User: How does an antibody grip an acidic protein at a site that mixes exposed strand backbone, greasy patches and polar loops? The target is a HalOD1 output domain-containing protein from Halostella, possibly just one domain of it.

Target: MNCLQSPNETADGDDLVVRIAERVAEADGVDPMALPPLAEVLDADLLERLLDSADTSVSVGFEYHGHTVVVCGEGEIQLK

Starting antibody Fv: VH: EVQLVQSGAEVKKPGASVKVSCKASGYDISGFFMYWVRQAPGQGLEWIGEILGSSGKTNFNEKFKSRATLTVDTSTSTAYLELSSLRSEDTAVYYCARDVDLDYWGQGTLVTVSS VL: DIQMTQSPSSLSASVGDRVTITCKASQNVDSYLAWFQQKPGKAPKGLIRSASTLQSGVPSRFSGSGSGTDFTLTISSLQPEDFATYYCQQDVNNVLTFGQGTKVEIK

In silico complex, binder last:
Amino acid sequence: MNCLQSPNETADGDDLVVRIAERVAEADGVDPMALPPLAEVLDADLLERLLDSADTSVSVGFEYHGHTVVVCGEGEIQLK
Amino acid sequence: EVQLVQSGAEVKKPGASVKVSCKASGYDISGFFMYWVRQAPGQGLEWIGEILGSSGKTNFNEKFKSRATLTVDTSTSTAYLELSSLRSEDTAVYYCARDVDLDYWGQGTLVTVSS
Amino acid sequence: DIQMTQSPSSLSASVGDRVTITCKASQNVDSYLAWFQQKPGKAPKGLIRSASTLQSGVPSRFSGSGSGTDFTLTISSLQPEDFATYYCQQDVNNVLTFGQGTKVEIK
Repeated sequence: MNCLQSPNETADGDDLVVRIAERVAEADGVDPMALPPLAEVLDADLLERLLDSADTSVSVGFEYHGHTVVVCGEGEIQLK
Repeated sequence: EVQLVQSGAEVKKPGASVKVSCKASGYDISGFFMYWVRQAPGQGLEWIGEILGSSGKTNFNEKFKSRATLTVDTSTSTAYLELSSLRSEDTAVYYCARDVDLDYWGQGTLVTVSS
Repeated sequence: DIQMTQSPSSLSASVGDRVTITCKASQNVDSYLAWFQQKPGKAPKGLIRSASTLQSGVPSRFSGSGSGTDFTLTISSLQPEDFATYYCQQDVNNVLTFGQGTKVEIK
């Protein structure tokens, strides 16, 4: 999948985590607060790399609540 | 430095299977997709499938779905493509490539299928 | 499946020429279009992602344009190291397809 630039905002780790939960919750038709925290799904190294990806052009992929999530460089989120 | 180093050339008979390895170094394989692409002699590029290193989740070109198996061993940082029921048409150079942007490629593995 | 058709299949050009290669998708791919360069005996190398974004380290004489179904790769002043085969690639709906390739040869 060809990644695009972040839509319109500086991405930071806290904002990225919220946006991932919101995207997945929308896809599942649930409240984002009903989803497990990302820290329970990802190991520490992967979580750190996810947070770093908001500031770089490097992508990261993972499974979250039944979705394959790809976070592209600069914080673009795609569900595969 | 990111590197993808593939296993050596293979010669197979029709009906056999082949397993190609792709050893990654310079990054953590677990958070990246690994793509597999092949190129028959004198032909273009053909996508086979990809696997997510963290979950083992796969996606395949329907053409190969029944014959291809993708795996990742994160402890050895190695991805594998296994292709079964080989035919002469499967003669190609097989590449691994990292990430959704295909930003780093292995050197290629020639698989020759002949009687 | 989305078919990717490149034009021309091959071309001959001289150093310094402006070279234009086109890629047409059978369906809308938005801007999810990449360009690759491949030299004989080598793995492909990424040139352009997202239709127009140059990959790191790619010379500025390469540019990409287009959206939807019609895309163009342009080399503004062909250099000796640019004689290669070029492929477009799309990945909409998690299906990767490549164009058939365009071979750029020395005239």

Model: It has to cover nonpolar surface while finding partners for the polar groups it buries. The structures and binding effects here are computed, not measured, and may be mistaken. Numbering runs sequentially along each chain, and every step is compared with the current lead, initially the starting antibody.

User: The first replacement is heavy-chain S54F, in CDR-H2. The serine only grazes the target's Leu46, Gly61 and Phe62. What does a ring do there?

Model: It ranks worse, and the complex has no reliable predicted arrangement. Despite the greasy neighbors, phenylalanine may be too bulky for this turn.

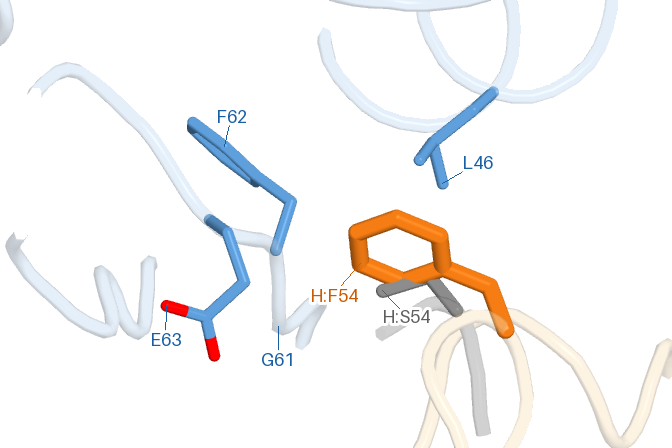
Heavy-chain S54F near target Leu46, Gly61, Phe62 and Glu63, with the old side chain gray, the new one orange and target residues blue. Dashes in these pictures mark polar contacts in a single prediction; the discussion ignores those that don't recur across predictions.

User: Next door, heavy-chain Ser55 rests against the target's Glu63. What about S55T?

Model: Threonine is predicted to diminish binding, and the placement becomes uncertain. The hydroxyl survives, so the added branch may be what fits poorly.

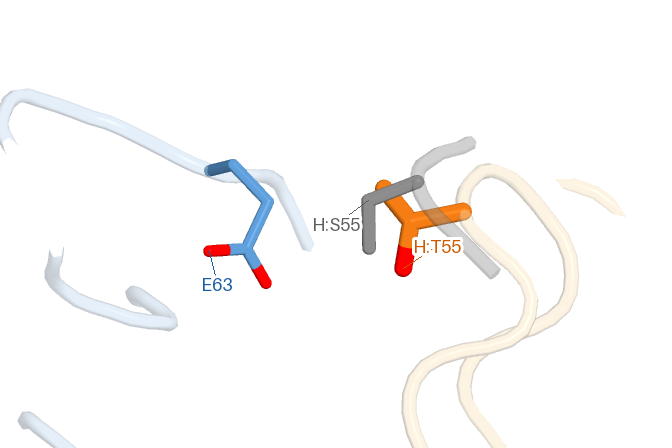
Heavy-chain S55T beside target Glu63.

User: Light-chain A34G trims a CDR-L1 residue that just brushes the target's Asn2. Does that matter?

Model: It ranks about the same and is not kept. Glycine still skims Asn2, while light-chain Asp91 loses one hydrogen bond to that residue. The methyl group seems to contribute little.

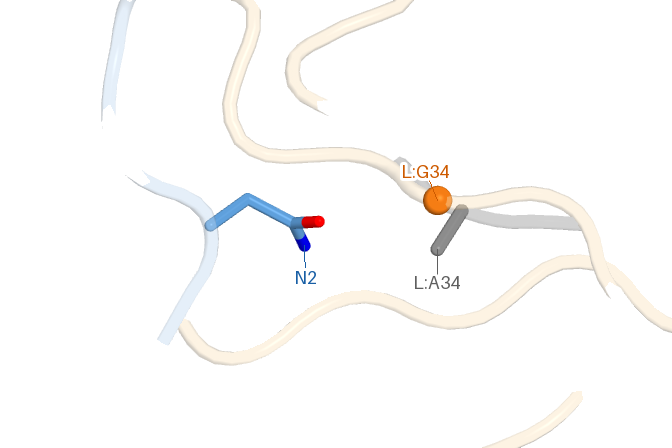
Light-chain A34G beside target Asn2.

User: Light-chain Arg49, in the framework, hydrogen-bonds to the backbone of target Cys3. How does R49T fare?

Model: The ranking is essentially unchanged, so arginine stays. Threonine loses the bond and only grazes target Asn2, suggesting that this bond is worth little in the present arrangement.

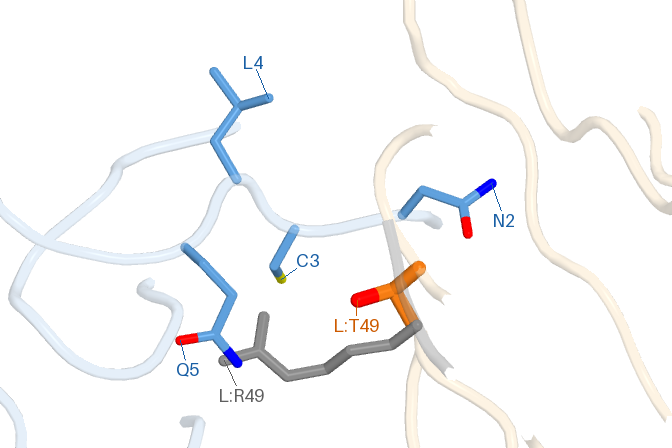
Light-chain R49T near target Asn2, Cys3, Leu4 and Gln5.

User: Heavy-chain Leu52, in CDR-H2, lies against the target's Gly61 and Phe62. What happens with L52V?

Model: Valine is inferior by the score, with no dependable docking. A strand glycine leaves a flat spot to cover, and the shorter side chain probably cannot reach across it.

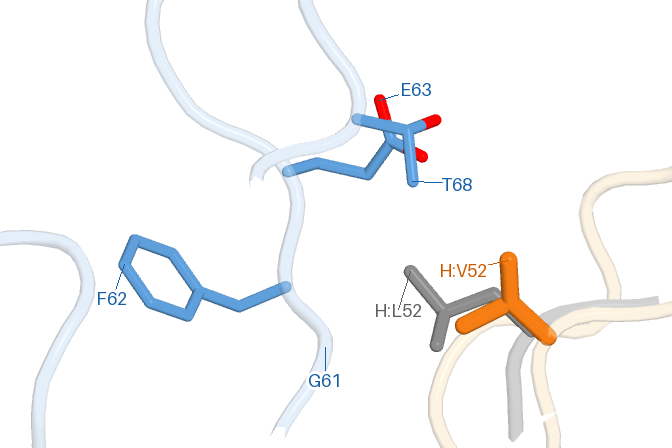
Heavy-chain L52V near target Gly61, Phe62, Glu63 and Thr68.

User: Light-chain Y32W enlarges a CDR-L1 ring that contacts the target's Asn2 and Leu4. What follows?

Model: The variant ranks lower, and its position on the target is unresolved. The indole may crowd the target's N-terminal segment, or the tyrosine hydroxyl may be missed.

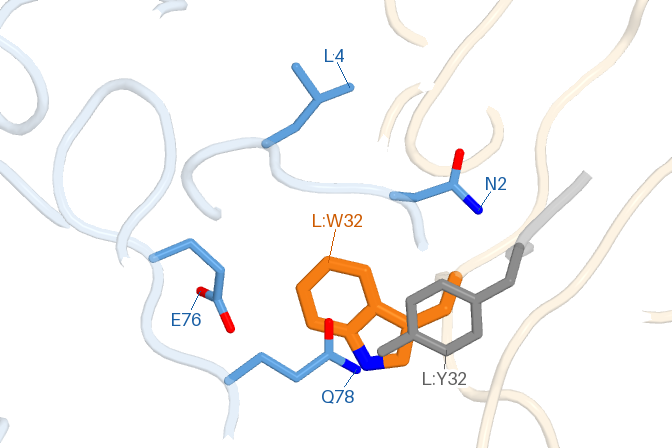
Light-chain Y32W near target Asn2, Leu4, Glu76 and Gln78.

User: Heavy-chain Phe33, in CDR-H1, covers the target's Thr68, Val70 and Lys80. How about F33Q?

Model: Glutamine is predicted to bind worse and yields no trustworthy complex. Those residues offer methyl and methylene groups, which a flat ring likely covers better than a flexible amide.

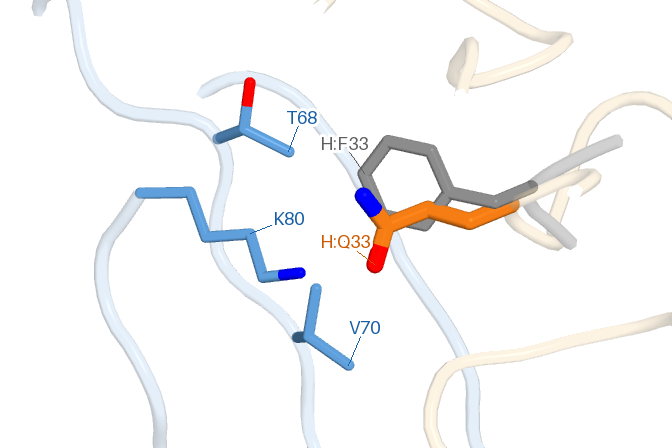
Heavy-chain F33Q against target Thr68, Val70 and Lys80.

User: Heavy-chain Glu50, in CDR-H2, forms a salt bridge with target Lys80. What does E50V do?

Model: It ranks worse, without a settled binding mode. Valine cannot pair with the lysine, plausibly leaving a positive charge uncompensated in the interface.

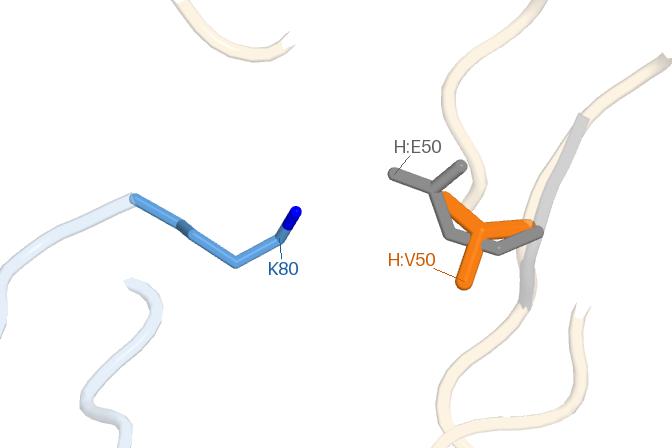
Heavy-chain E50V, laid onto the earlier design's pose, beside target Lys80.

User: Light-chain Ser50, in CDR-L2, hydrogen-bonds to the backbone of target Cys3 and touches Leu4. And S50G?

Model: This ranks far better and becomes the current lead. The glycine backbone hydrogen-bonds to target Asn2. Heavy-chain Asp101 now nestles against target Asn2 and Cys3, and heavy-chain Asp28 gains a salt bridge to the target's Arg49. Some contacts go, including the backbone bond between heavy-chain Val100 and target Met1. Removing the side chain probably lets the target's N-terminus settle differently.

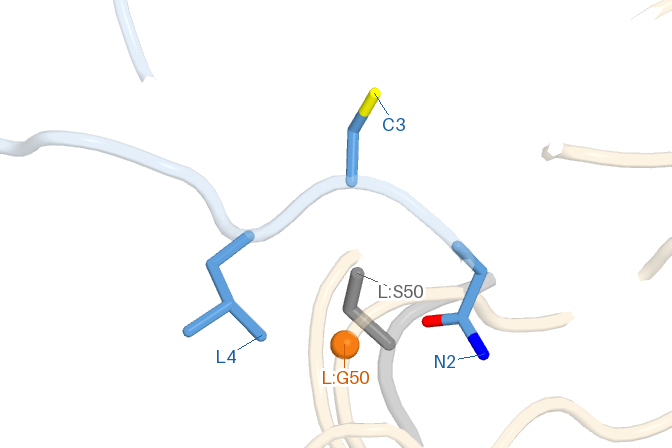
Light-chain S50G near target Asn2, Cys3 and Leu4.

User: In that lead, heavy-chain Tyr35 of CDR-H1 hydrogen-bonds to target Lys80. What comes of Y35D?

Model: It ranks far lower, and no credible pose emerges. An acid might seem to suit lysine, but aspartate is much shorter, and probably leaves a cavity and a poorly paired charge.

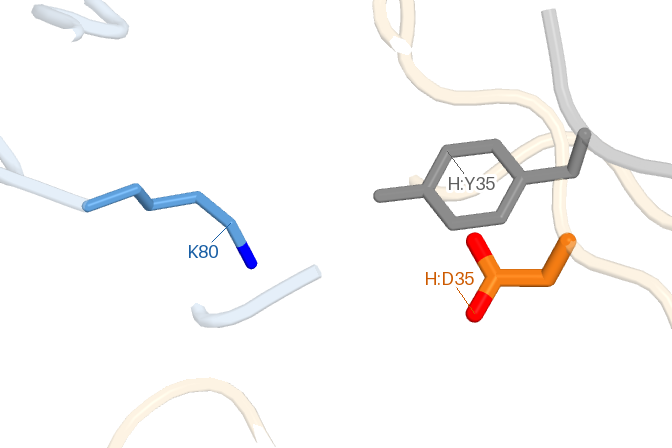
Heavy-chain Y35D beside target Lys80.

User: Heavy-chain Gly31, in CDR-H1, shares a backbone-to-backbone hydrogen bond with target Gly61. What is the result of G31W?

Model: Tryptophan is predicted to boost binding and is carried forward. The backbone bond remains, and the indole lies against target Leu42, Leu50 and Phe62, likely burying greasy surface that glycine leaves open. Heavy-chain Phe32 and Asp99 gain contacts with target Ser59, although the heavy-chain Asp28 salt bridge and Tyr35 hydrogen bond drop out.

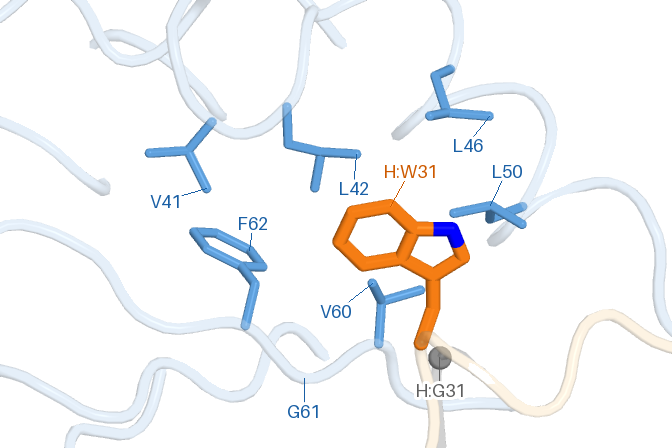
Heavy-chain G31W among target Leu42, Leu46, Leu50, Gly61 and Phe62.

User: Its neighbor, heavy-chain Phe32, now leans on target Val58 and Ser59. How does F32L compare?

Model: It ranks about level, so the lead stands. Leucine touches only Val58. Heavy-chain Trp31 trades its greasy partners for the target's Arg49, while heavy-chain Ser55 gains a hydrogen bond to target Glu63. The gains and losses may cancel.

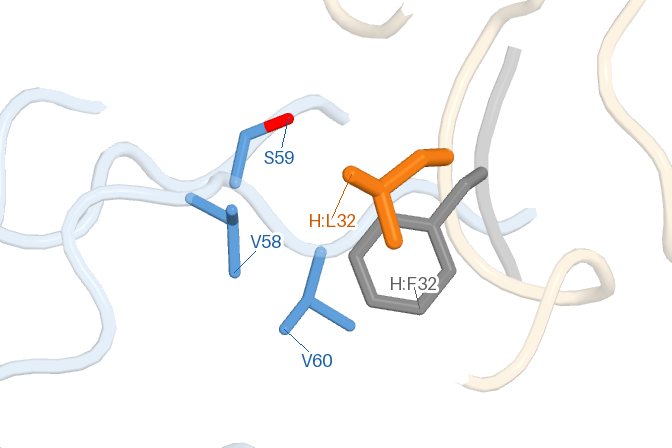
Heavy-chain F32L near target Val58, Ser59 and Val60.

User: And heavy-chain F32H, replacing the same ring beside target Val58 and Ser59?

Model: Histidine ranks higher and joins the lead. It hydrogen-bonds to the backbone of Ser59, though heavy-chain Asp99 loses some contact with that serine and heavy-chain Phe33 slips off target Val70. The likely advantage is satisfying a backbone group, which neither phenylalanine nor leucine can do with its side chain.

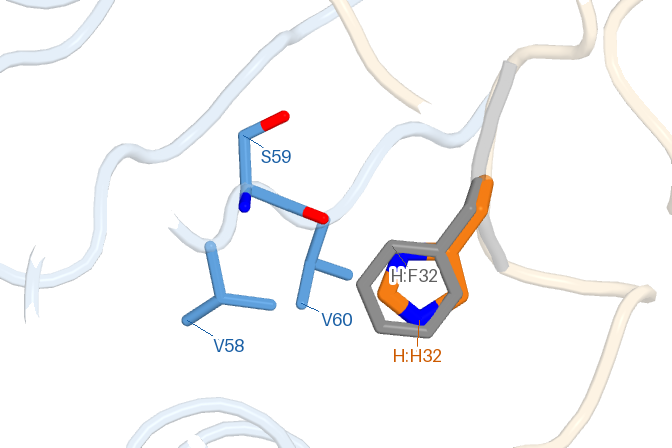
Heavy-chain F32H near target Val58, Ser59 and Val60.

User: Heavy-chain Asp103, in CDR-H3, sits close to the target's Asp55. What does D103N change?

Model: The amide is superior by the score and is kept. It hydrogen-bonds to both the backbone and side chain of target Ser57. Heavy-chain Phe33 regains target Val70, and heavy-chain Glu50 and Asp99 add packing, while Trp31 loses target Leu50. Asparagine presumably relieves repulsion between two acids while supplying a hydrogen-bond donor of similar size.

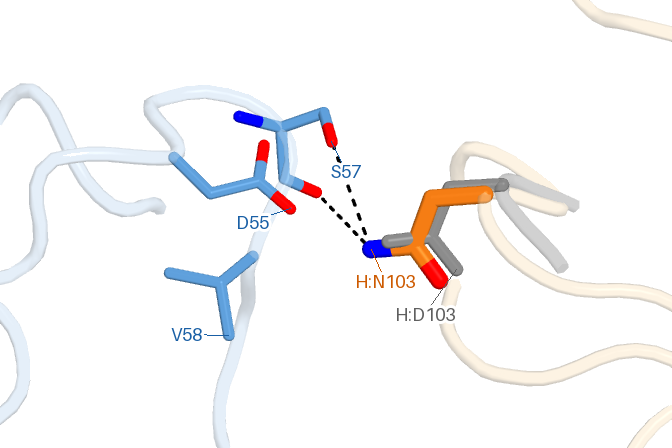
Heavy-chain D103N near target Asp55, Ser57 and Val58.

User: By now light-chain Arg49 hydrogen-bonds to target Thr56, lies along Thr56 and Ser57, and forms a salt bridge with Glu74. What about R49V?

Model: Valine is predicted to bind far worse. It loses all those contacts and merely brushes target Asn2 and Cys3. Threonine was tolerated earlier, when arginine had just one backbone bond to give up. The position seems to matter more now that arginine has these partners, though the two replacements also differ in polarity.

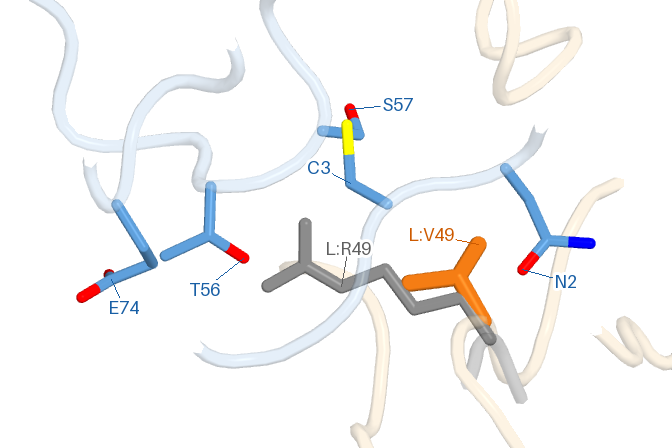
Light-chain R49V with target Asn2, Cys3, Thr56, Ser57 and Glu74.

User: Light-chain Asn94, in CDR-L3, touches target Lys80. How does N94E do?

Model: There is no real change in rank, and asparagine stays. Glutamate touches the lysine without forming a salt bridge, while heavy-chain Tyr35 loses its restored hydrogen bond to it and heavy-chain Glu50 loses packing. Another acid may add little where the lysine is already paired.

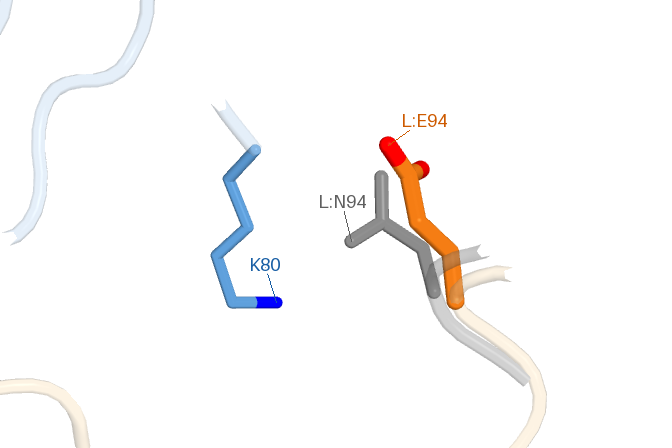
Light-chain N94E beside target Lys80.

User: Heavy-chain Arg98, in CDR-H3, has only glancing contact with target Asp55 and Val58. What is the effect of R98F?

Model: It ranks worse. The ring does settle against Val58, but heavy-chain Tyr35 and Glu50 lose contacts with target Lys80, and heavy-chain Asp99 loses packing with target Ser59. Heavy-chain Asp28 pairs with the target's Arg49 but also nears its Asp45. Arginine may support the loop or offset nearby acids; the contacts alone do not settle the cause.

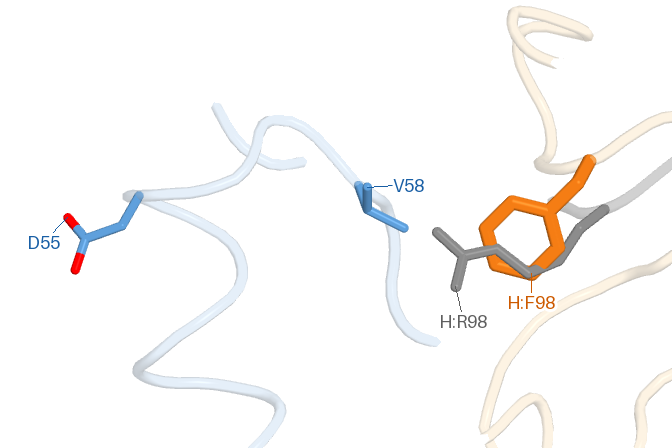
Heavy-chain R98F near target Asp55 and Val58.

User: Light-chain Asp91, in CDR-L3, touches target Met1 and hydrogen-bonds to the backbone of Met1 and Asn2. What happens with D91Y?

Model: Tyrosine is far inferior by the score, and the partners cannot be placed with confidence. A compact carboxylate suits the backbone donors at the start of a chain, whereas a large ring probably breaks those bonds and crowds the site.

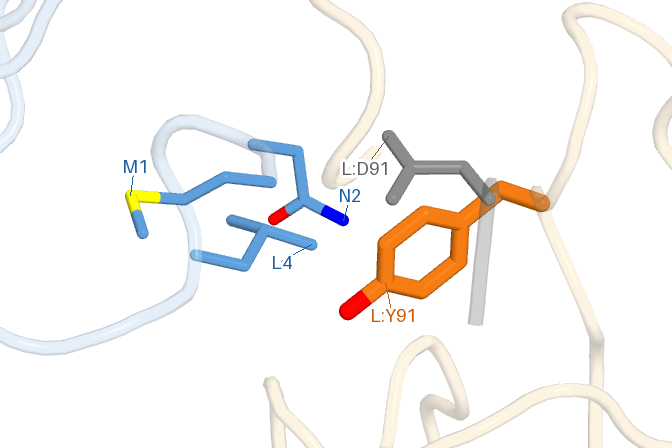
Light-chain D91Y near target Met1, Asn2 and Leu4.

User: Which design comes out best overall?

Model: The one combining light-chain S50G with heavy-chain G31W, F32H and D103N. It ranks far better than the start, and its interface is confidently predicted.

Final antibody Fv: VH: EVQLVQSGAEVKKPGASVKVSCKASGYDISWHFMYWVRQAPGQGLEWIGEILGSSGKTNFNEKFKSRATLTVDTSTSTAYLELSSLRSEDTAVYYCARDVDLNYWGQGTLVTVSS VL: DIQMTQSPSSLSASVGDRVTITCKASQNVDSYLAWFQQKPGKAPKGLIRGASTLQSGVPSRFSGSGSGTDFTLTISSLQPEDFATYYCQQDVNNVLTFGQGTKVEIK

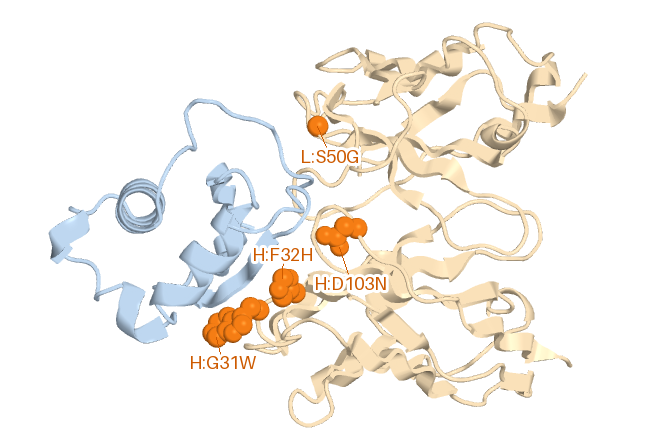
The whole final complex, with the target pale blue, the binder pale orange and side chains that differ from the start as orange spheres.

User: So what does this target want from a binder?

Model: Along the target's strands, the predictions favor nonpolar cover combined with backbone hydrogen bonds. Heavy-chain Trp31 ends up against target Leu42, Leu46 and Phe62 while bonding to Gly61, and heavy-chain Leu52 and Phe33 cover the neighboring surface. Polar side chains suit the adjoining stretch, with heavy-chain His32 bonding to target Ser59 and the neutral heavy-chain Asn103 to target Ser57.

They also favor specific partners for the target's charges: heavy-chain Glu50 and Tyr35 for Lys80, and the long, positive light-chain Arg49 for Glu74. The target's N-terminus appears to want room, given by light-chain Gly50, and compact acceptors such as light-chain Asp91 and heavy-chain Asp101.

The predictions argue against an acid facing target Asp55, extra bulk at heavy-chain 54 and 55 or light-chain 32 and 91, and exchanging heavy-chain Arg98 for phenylalanine. They also disfavor shortening the side chains that cover the strands or reach the target's Lys80 and Glu74.